# Side-chain swaps in a nanobody against a Bacteroidota Dabb family protein

The target is a Dabb family protein from Bacteroidota, possibly a single domain of it.

Target sequence: MVIFNLPYQEGSVEARTFLEDGTRILTAIPVVRNFQAFKQVSKKNDFQYGFSMVFANQDDYDIYNQHPDHVAFVQERWLKEVTDFLEIDLNRHH

Starting nanobody (VHH), numbered sequentially along the chain: QVQLVETGGGLVQAGGSLRLSCAASGNIGSIVYMGWFRQAPGKQRELVAAILNDGLIIYADSVKGRFTISRDNTKGSVYLQMNSLKPEDTAVYYCAAQVRGGGSIVRMYWGRGTQVTVSS

All structures and binding effects described here were computed, and none was measured.

## CDR3 and the target's strand

The first mutant combined Ser104Gly and Val106Gly in the binder's CDR3. Ser104 only grazed target Phe85 and Leu86, while Val106 packed against Phe85 and shared a backbone hydrogen bond with it. The pair was predicted to be strongly deleterious, leaving no reliable docking pose. Glycine has no side chain to pack and favors strand geometry poorly, so the loop may have lost its hold on the target's strand, though this mutant could not separate the two swaps.

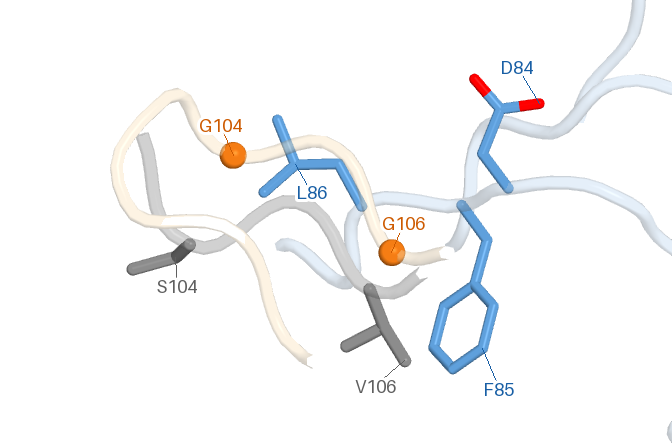
Ser104Gly and Val106Gly overlaid on the earlier pose near target Asp84, Phe85 and Leu86, with old side chains gray, new ones orange and target residues blue. These views use one predicted model apiece and draw its polar contacts as dashes; the text goes by what most predictions agree on, which may be fewer bonds.

Gln98Asn shortened a CDR3 side chain that rested on Leu79, in a target helix. By the model, this mutant was far less likely to bind than the starting design, and it could not be placed with confidence. Asparagine keeps the amide but is one methylene shorter, so it may have been unable to reach Leu79 or support the loop in the same way.

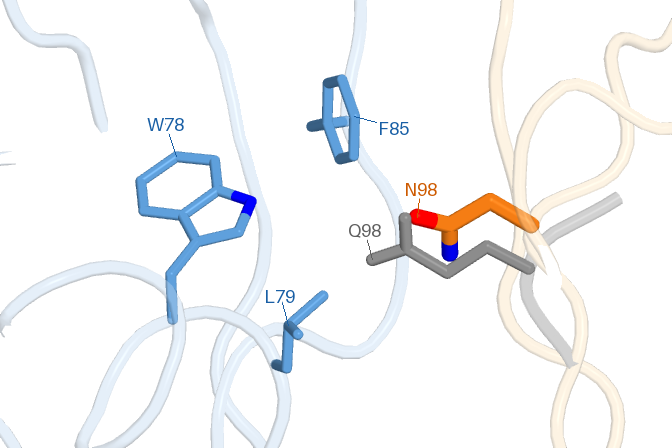
Gln98Asn with target Trp78, Leu79 and Phe85.

Ile105Trp and Val106Trp enlarged two neighboring binder residues, which had packed on target Phe47 and Phe85, respectively. The result was a much poorer predicted binder with no dependable pose. Aromatic rings can pack well against phenylalanine, but two adjacent indoles may have been more than this stretch could accommodate.

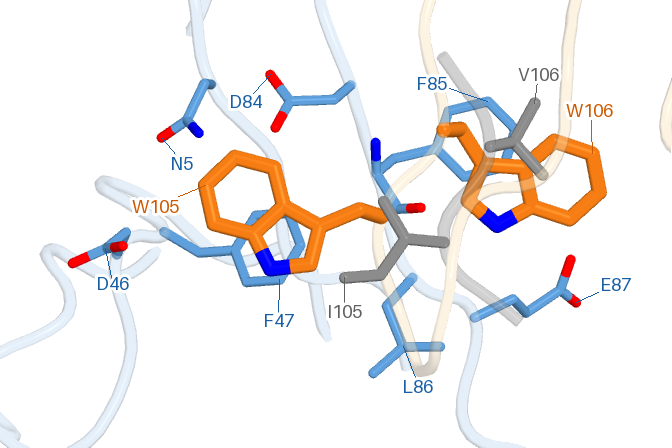
Ile105Trp and Val106Trp overlaid on the earlier pose, near target Phe47 and the Asp84 to Glu87 stretch.

Val106Leu, on its own, added one carbon to the binder residue paired with target Phe85. It was predicted to be severely damaging, and the model settled on no convincing complex. Hydrophobicity alone was evidently insufficient here. Valine favors an extended strand more than leucine does, which could matter where the backbone must line up for hydrogen bonding.

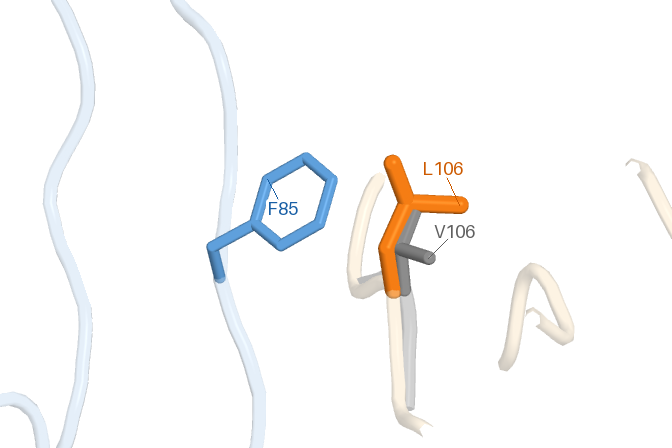
Val106Leu overlaid on the earlier pose beside target Phe85.

## Around the target's helix and the adjoining strand

In CDR1, Tyr33Leu replaced an aromatic residue that packed against target Leu79. This swap was predicted to be advantageous, and the mutant became the running best. Leu33 kept the Leu79 contact, so the gain did not come from a new partner. A compact aliphatic side chain may simply have fitted the target's leucine better than a ring with a polar hydroxyl.

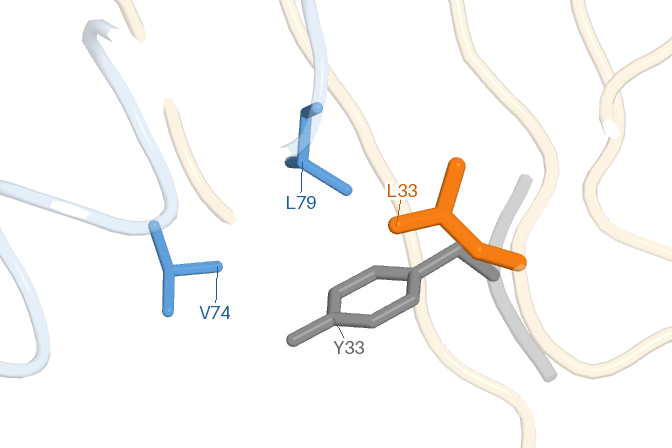
Tyr33Leu with target Val74 and Leu79.

Val106Leu was then tried with Leu33 in place, the valine still packing on target Phe85 and bonding to its backbone. The mutant was far less likely to bind than the running best, by the model, and again lacked a trustworthy pose. The improvement in CDR1 did not compensate for whatever leucine disturbed in CDR3.

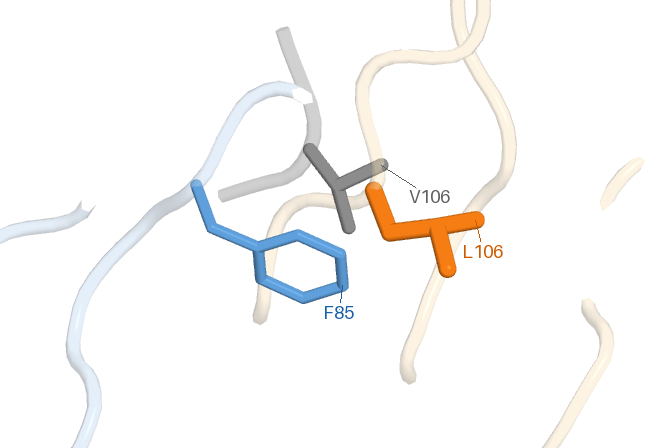
Val106Leu next to target Phe85.

Met108Trp changed a CDR3 residue with two roles, packing on target Leu79 and making a backbone hydrogen bond with target Thr83. The swap was predicted to be deleterious. Trp108 still touched Leu79, but the Thr83 bond disappeared, as did the packing of binder Phe37 on Leu79. A new hydrogen bond from binder Asp54 to target Asn65 did not make up for this. The rigid indole probably crowded the site and shifted the binder.

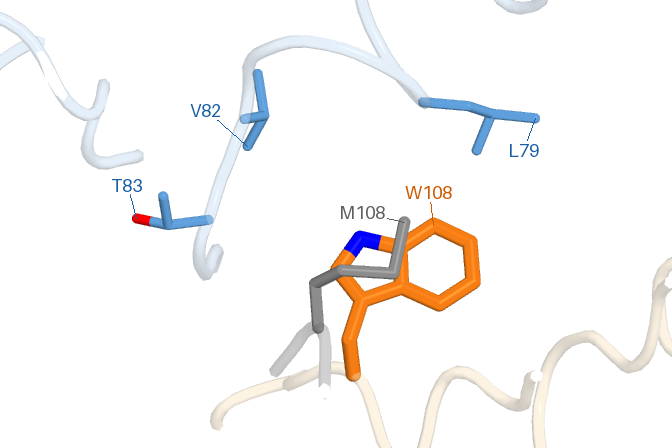
Met108Trp with target Leu79, Val82 and Thr83.

In CDR2, Ile58Val removed one carbon from a side chain that lay against Gln75 of the target helix. This gave a poorer predicted binder than the running best. Val58 only brushed Gln75, suggesting that isoleucine's extra reach was useful. Even a polar residue like glutamine offers methylene groups to pack against.

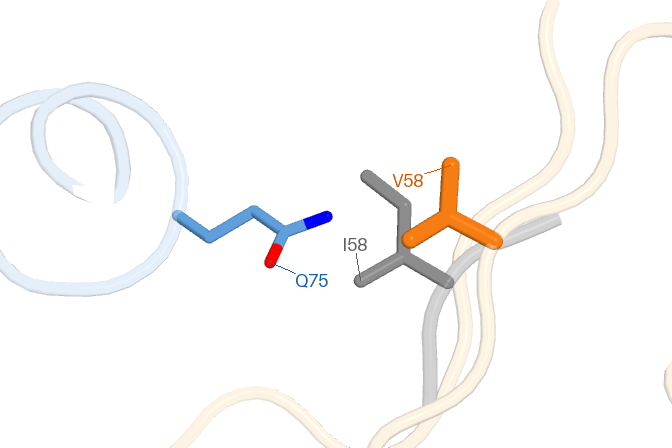
Ile58Val beside target Gln75.

## CDR3 along Asp84, Phe85 and Leu86

Ile105Met and Val106Arg altered the binder residues that packed on target Phe47 and Phe85. Together they were predicted to be highly damaging, and no credible pose emerged. Both swaps exchanged a branched side chain for a long, flexible one, and arginine also brought a charge to a hydrophobic contact. Either could have been responsible.

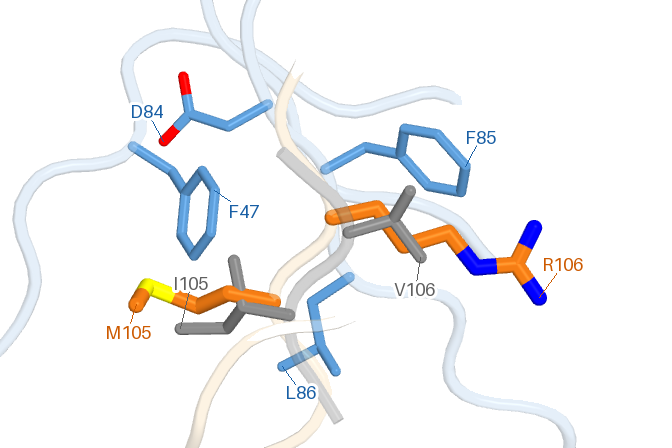
Ile105Met and Val106Arg overlaid on the earlier pose, near target Phe47, Asp84, Phe85 and Leu86.

Ser104Thr added a methyl group to a binder residue that made only glancing contact with target Phe85 and Leu86. By the model, binding became much less likely, with no well-defined complex. Such light contacts did not explain so large an effect. Threonine branches at its beta carbon, which restricts the backbone and may have opposed the bend this loop needed.

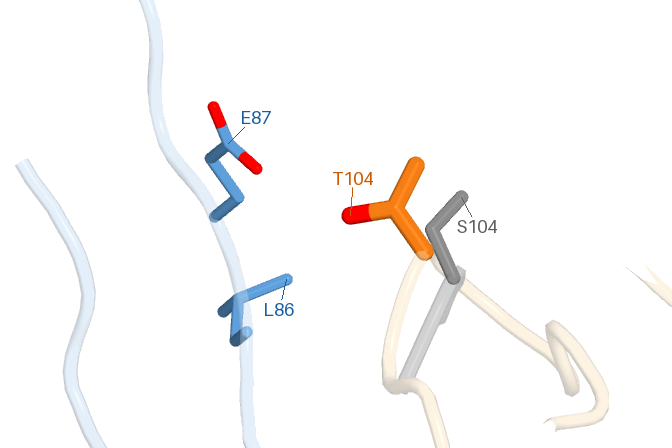
Ser104Thr near target Leu86 and Glu87.

The next mutant paired Asp54Asn with Val106Tyr. Asp54, in CDR2, had no consistent target contact, while Val106 held target Phe85 through both backbone and side chain. The combination was predicted to be beneficial, and both swaps were carried into the new running best.

Tyr106 kept both interactions with Phe85, and Asn54 remained without a steady partner. Elsewhere, binder Trp110 now packed on target Lys80, and binder Arg45 recovered a backbone hydrogen bond to Lys80 seen in the starting design. Tyrosine, like valine, is comfortable in strands, and its ring could suit Phe85, which might explain why it was accommodated where leucine was not. Still, removing the charge at position 54 may have contributed, and neither swap was tested alone.

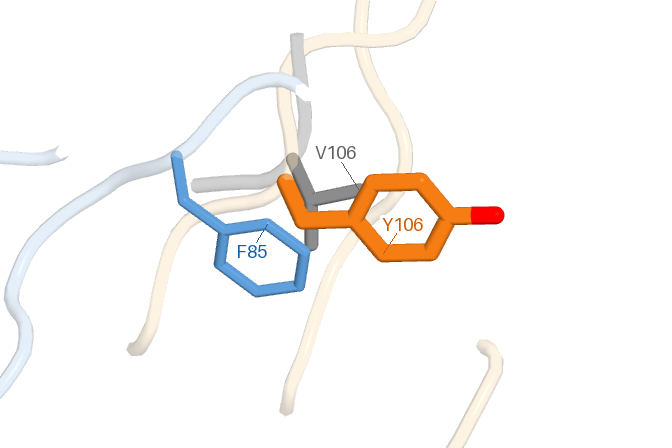
Val106Tyr beside target Phe85.

Ser104Met came together with Arg107Lys. Binder Ser104 lightly touched target Phe85 and Leu86, whereas Arg107 packed on target Asp84 and formed a salt bridge with it. The mutant was a poorer predicted binder than the running best. Met104 made the same faint contacts as serine, and Lys107 kept the packing but lost the salt bridge. Arginine's longer reach and broad guanidinium group probably suited the carboxylate better, although the methionine could have shared the blame.

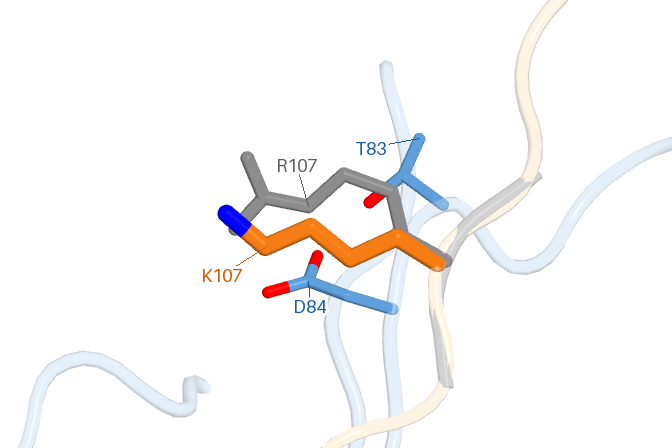
Arg107Lys with target Thr83 and Asp84.

Ser104Val put a small hydrophobic side chain at the binder position skimming target Phe85 and Leu86. It was predicted to be strongly deleterious, and the model found no reliable pose. Valine and threonine share a beta branch, while the larger, unbranched methionine had preserved docking. That pattern pointed to branching near the backbone as a likelier problem than size.

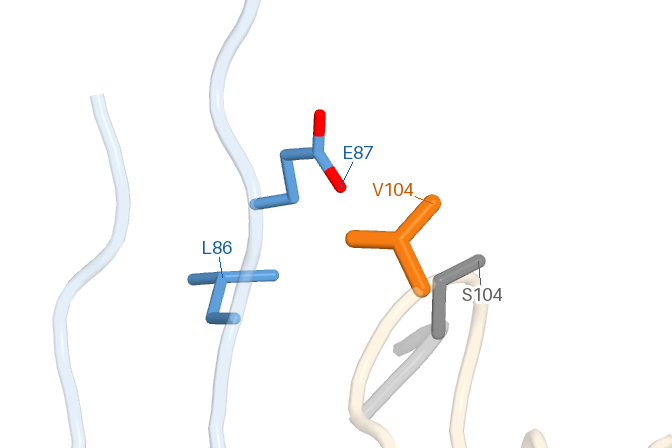
Ser104Val near target Leu86 and Glu87.

## The binder's loops near Leu79 and Leu86

Leu33Met exchanged the CDR1 leucine packed on target Leu79 for an unbranched residue of similar size. By the model, this mutant was less likely to bind. Met33 still met Leu79, but binder Arg45 and Trp110 both lost their contacts with target Lys80. Leucine's shape may have seated the helix more precisely, helping the framework engage the next residue along.

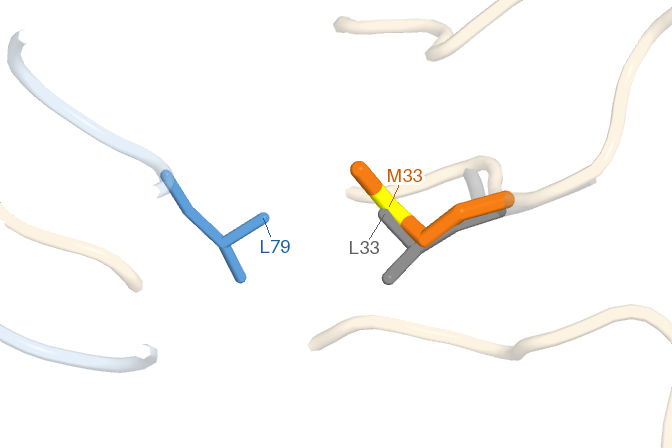
Leu33Met beside target Leu79.

Ser104Gly, this time alone, removed the side chain from the binder residue in marginal contact with target Phe85 and Leu86. It was predicted to be advantageous and joined the running best. The contacts stayed just as light, so they did not account for the gain. Glycine may have let the loop bend with less strain, consistent with the trouble caused by threonine and valine. This also cast suspicion on Val106Gly in the first mutant, although the background had since changed.

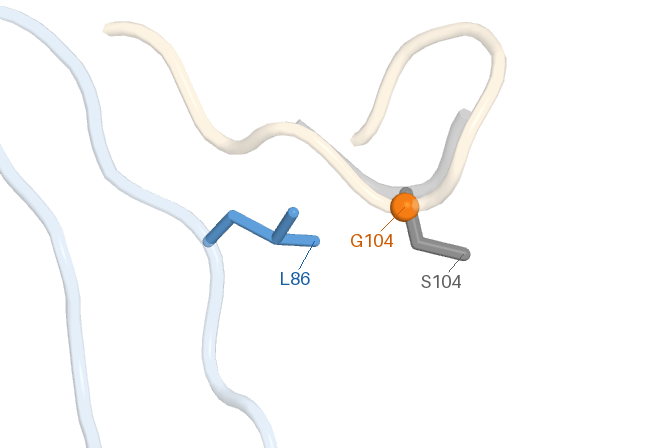
Ser104Gly near target Leu86.

Leu33Met was also combined with Gln98Trp. Binder Leu33 packed on target Leu79, while Gln98 by now only skirted target Leu79 and Phe85. This was a far poorer predicted binder than the running best. Trp98 spread across target Leu79 and Val82 through Phe85, but Met33 had no steady contact, and binder Gln44, Arg45 and Trp110 all lost hold of target Lys80. The indole may have wedged the partners out of alignment, gaining local packing at the framework's expense. Leu33Met had already been unfavorable alone, so tryptophan was probably not the sole cause.

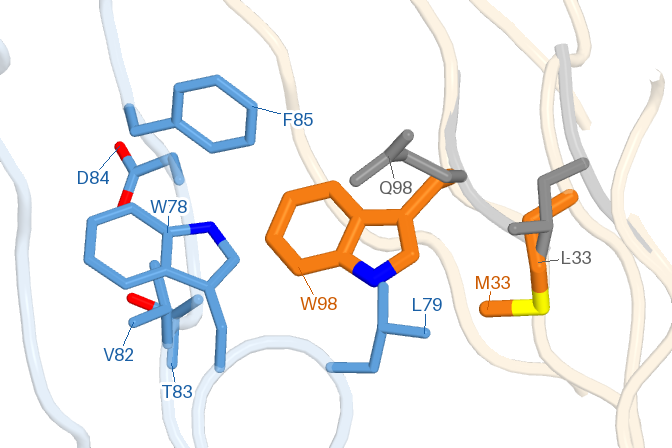
Gln98Trp and Leu33Met with target Trp78, Leu79 and Val82 through Phe85.

## What the predictions favor at this interface

The best design overall carried Tyr33Leu, Asp54Asn, Ser104Gly and Val106Tyr. It was a far better predicted binder than the starting nanobody, and its interface was modelled with confidence.

Its sequence: QVQLVETGGGLVQAGGSLRLSCAASGNIGSIVLMGWFRQAPGKQRELVAAILNNGLIIYADSVKGRFTISRDNTKGSVYLQMNSLKPEDTAVYYCAAQVRGGGGIYRMYWGRGTQVTVSS

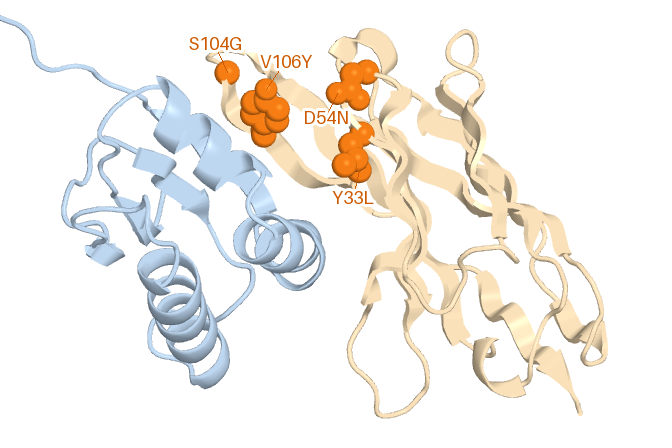
The whole final complex, with the target pale blue, the binder pale orange and the side chains that differ from the start as orange spheres.

Along the target's strand, the predictions favor a CDR3 that keeps backbone hydrogen bonds from binder 106 to Phe85 and from Met108 to Thr83. Position 106 suits tyrosine or valine, and arginine at 107 supplies the salt bridge to target Asp84. Ile105 provides hydrophobic packing on target Phe47 and Leu86, while position 104 does best as glycine. Asn54 came with the tyrosine, and its own value remains unresolved.

On the target's helix, the predictions favor leucine at binder 33 alongside Phe37 against Leu79, and isoleucine at 58 alongside Leu47 against Gln75. Target Lys80 is held by the framework, through hydrogen bonds from Gln44 and Arg45 and packing from Phe37 and Trp110.

The predictions argue against beta branching at binder 104, leucine at 106, methionine at 33, tryptophan at 108 and shorter side chains at 58 or 98. With less certainty, since these came in pairs, they also disfavor tryptophan at 98, lysine at 107, glycine at 106, and the bulky or flexible combinations tried at 105 and 106. Added bulk is best avoided wherever it costs the strand pairing or the framework's hold on target Lys80.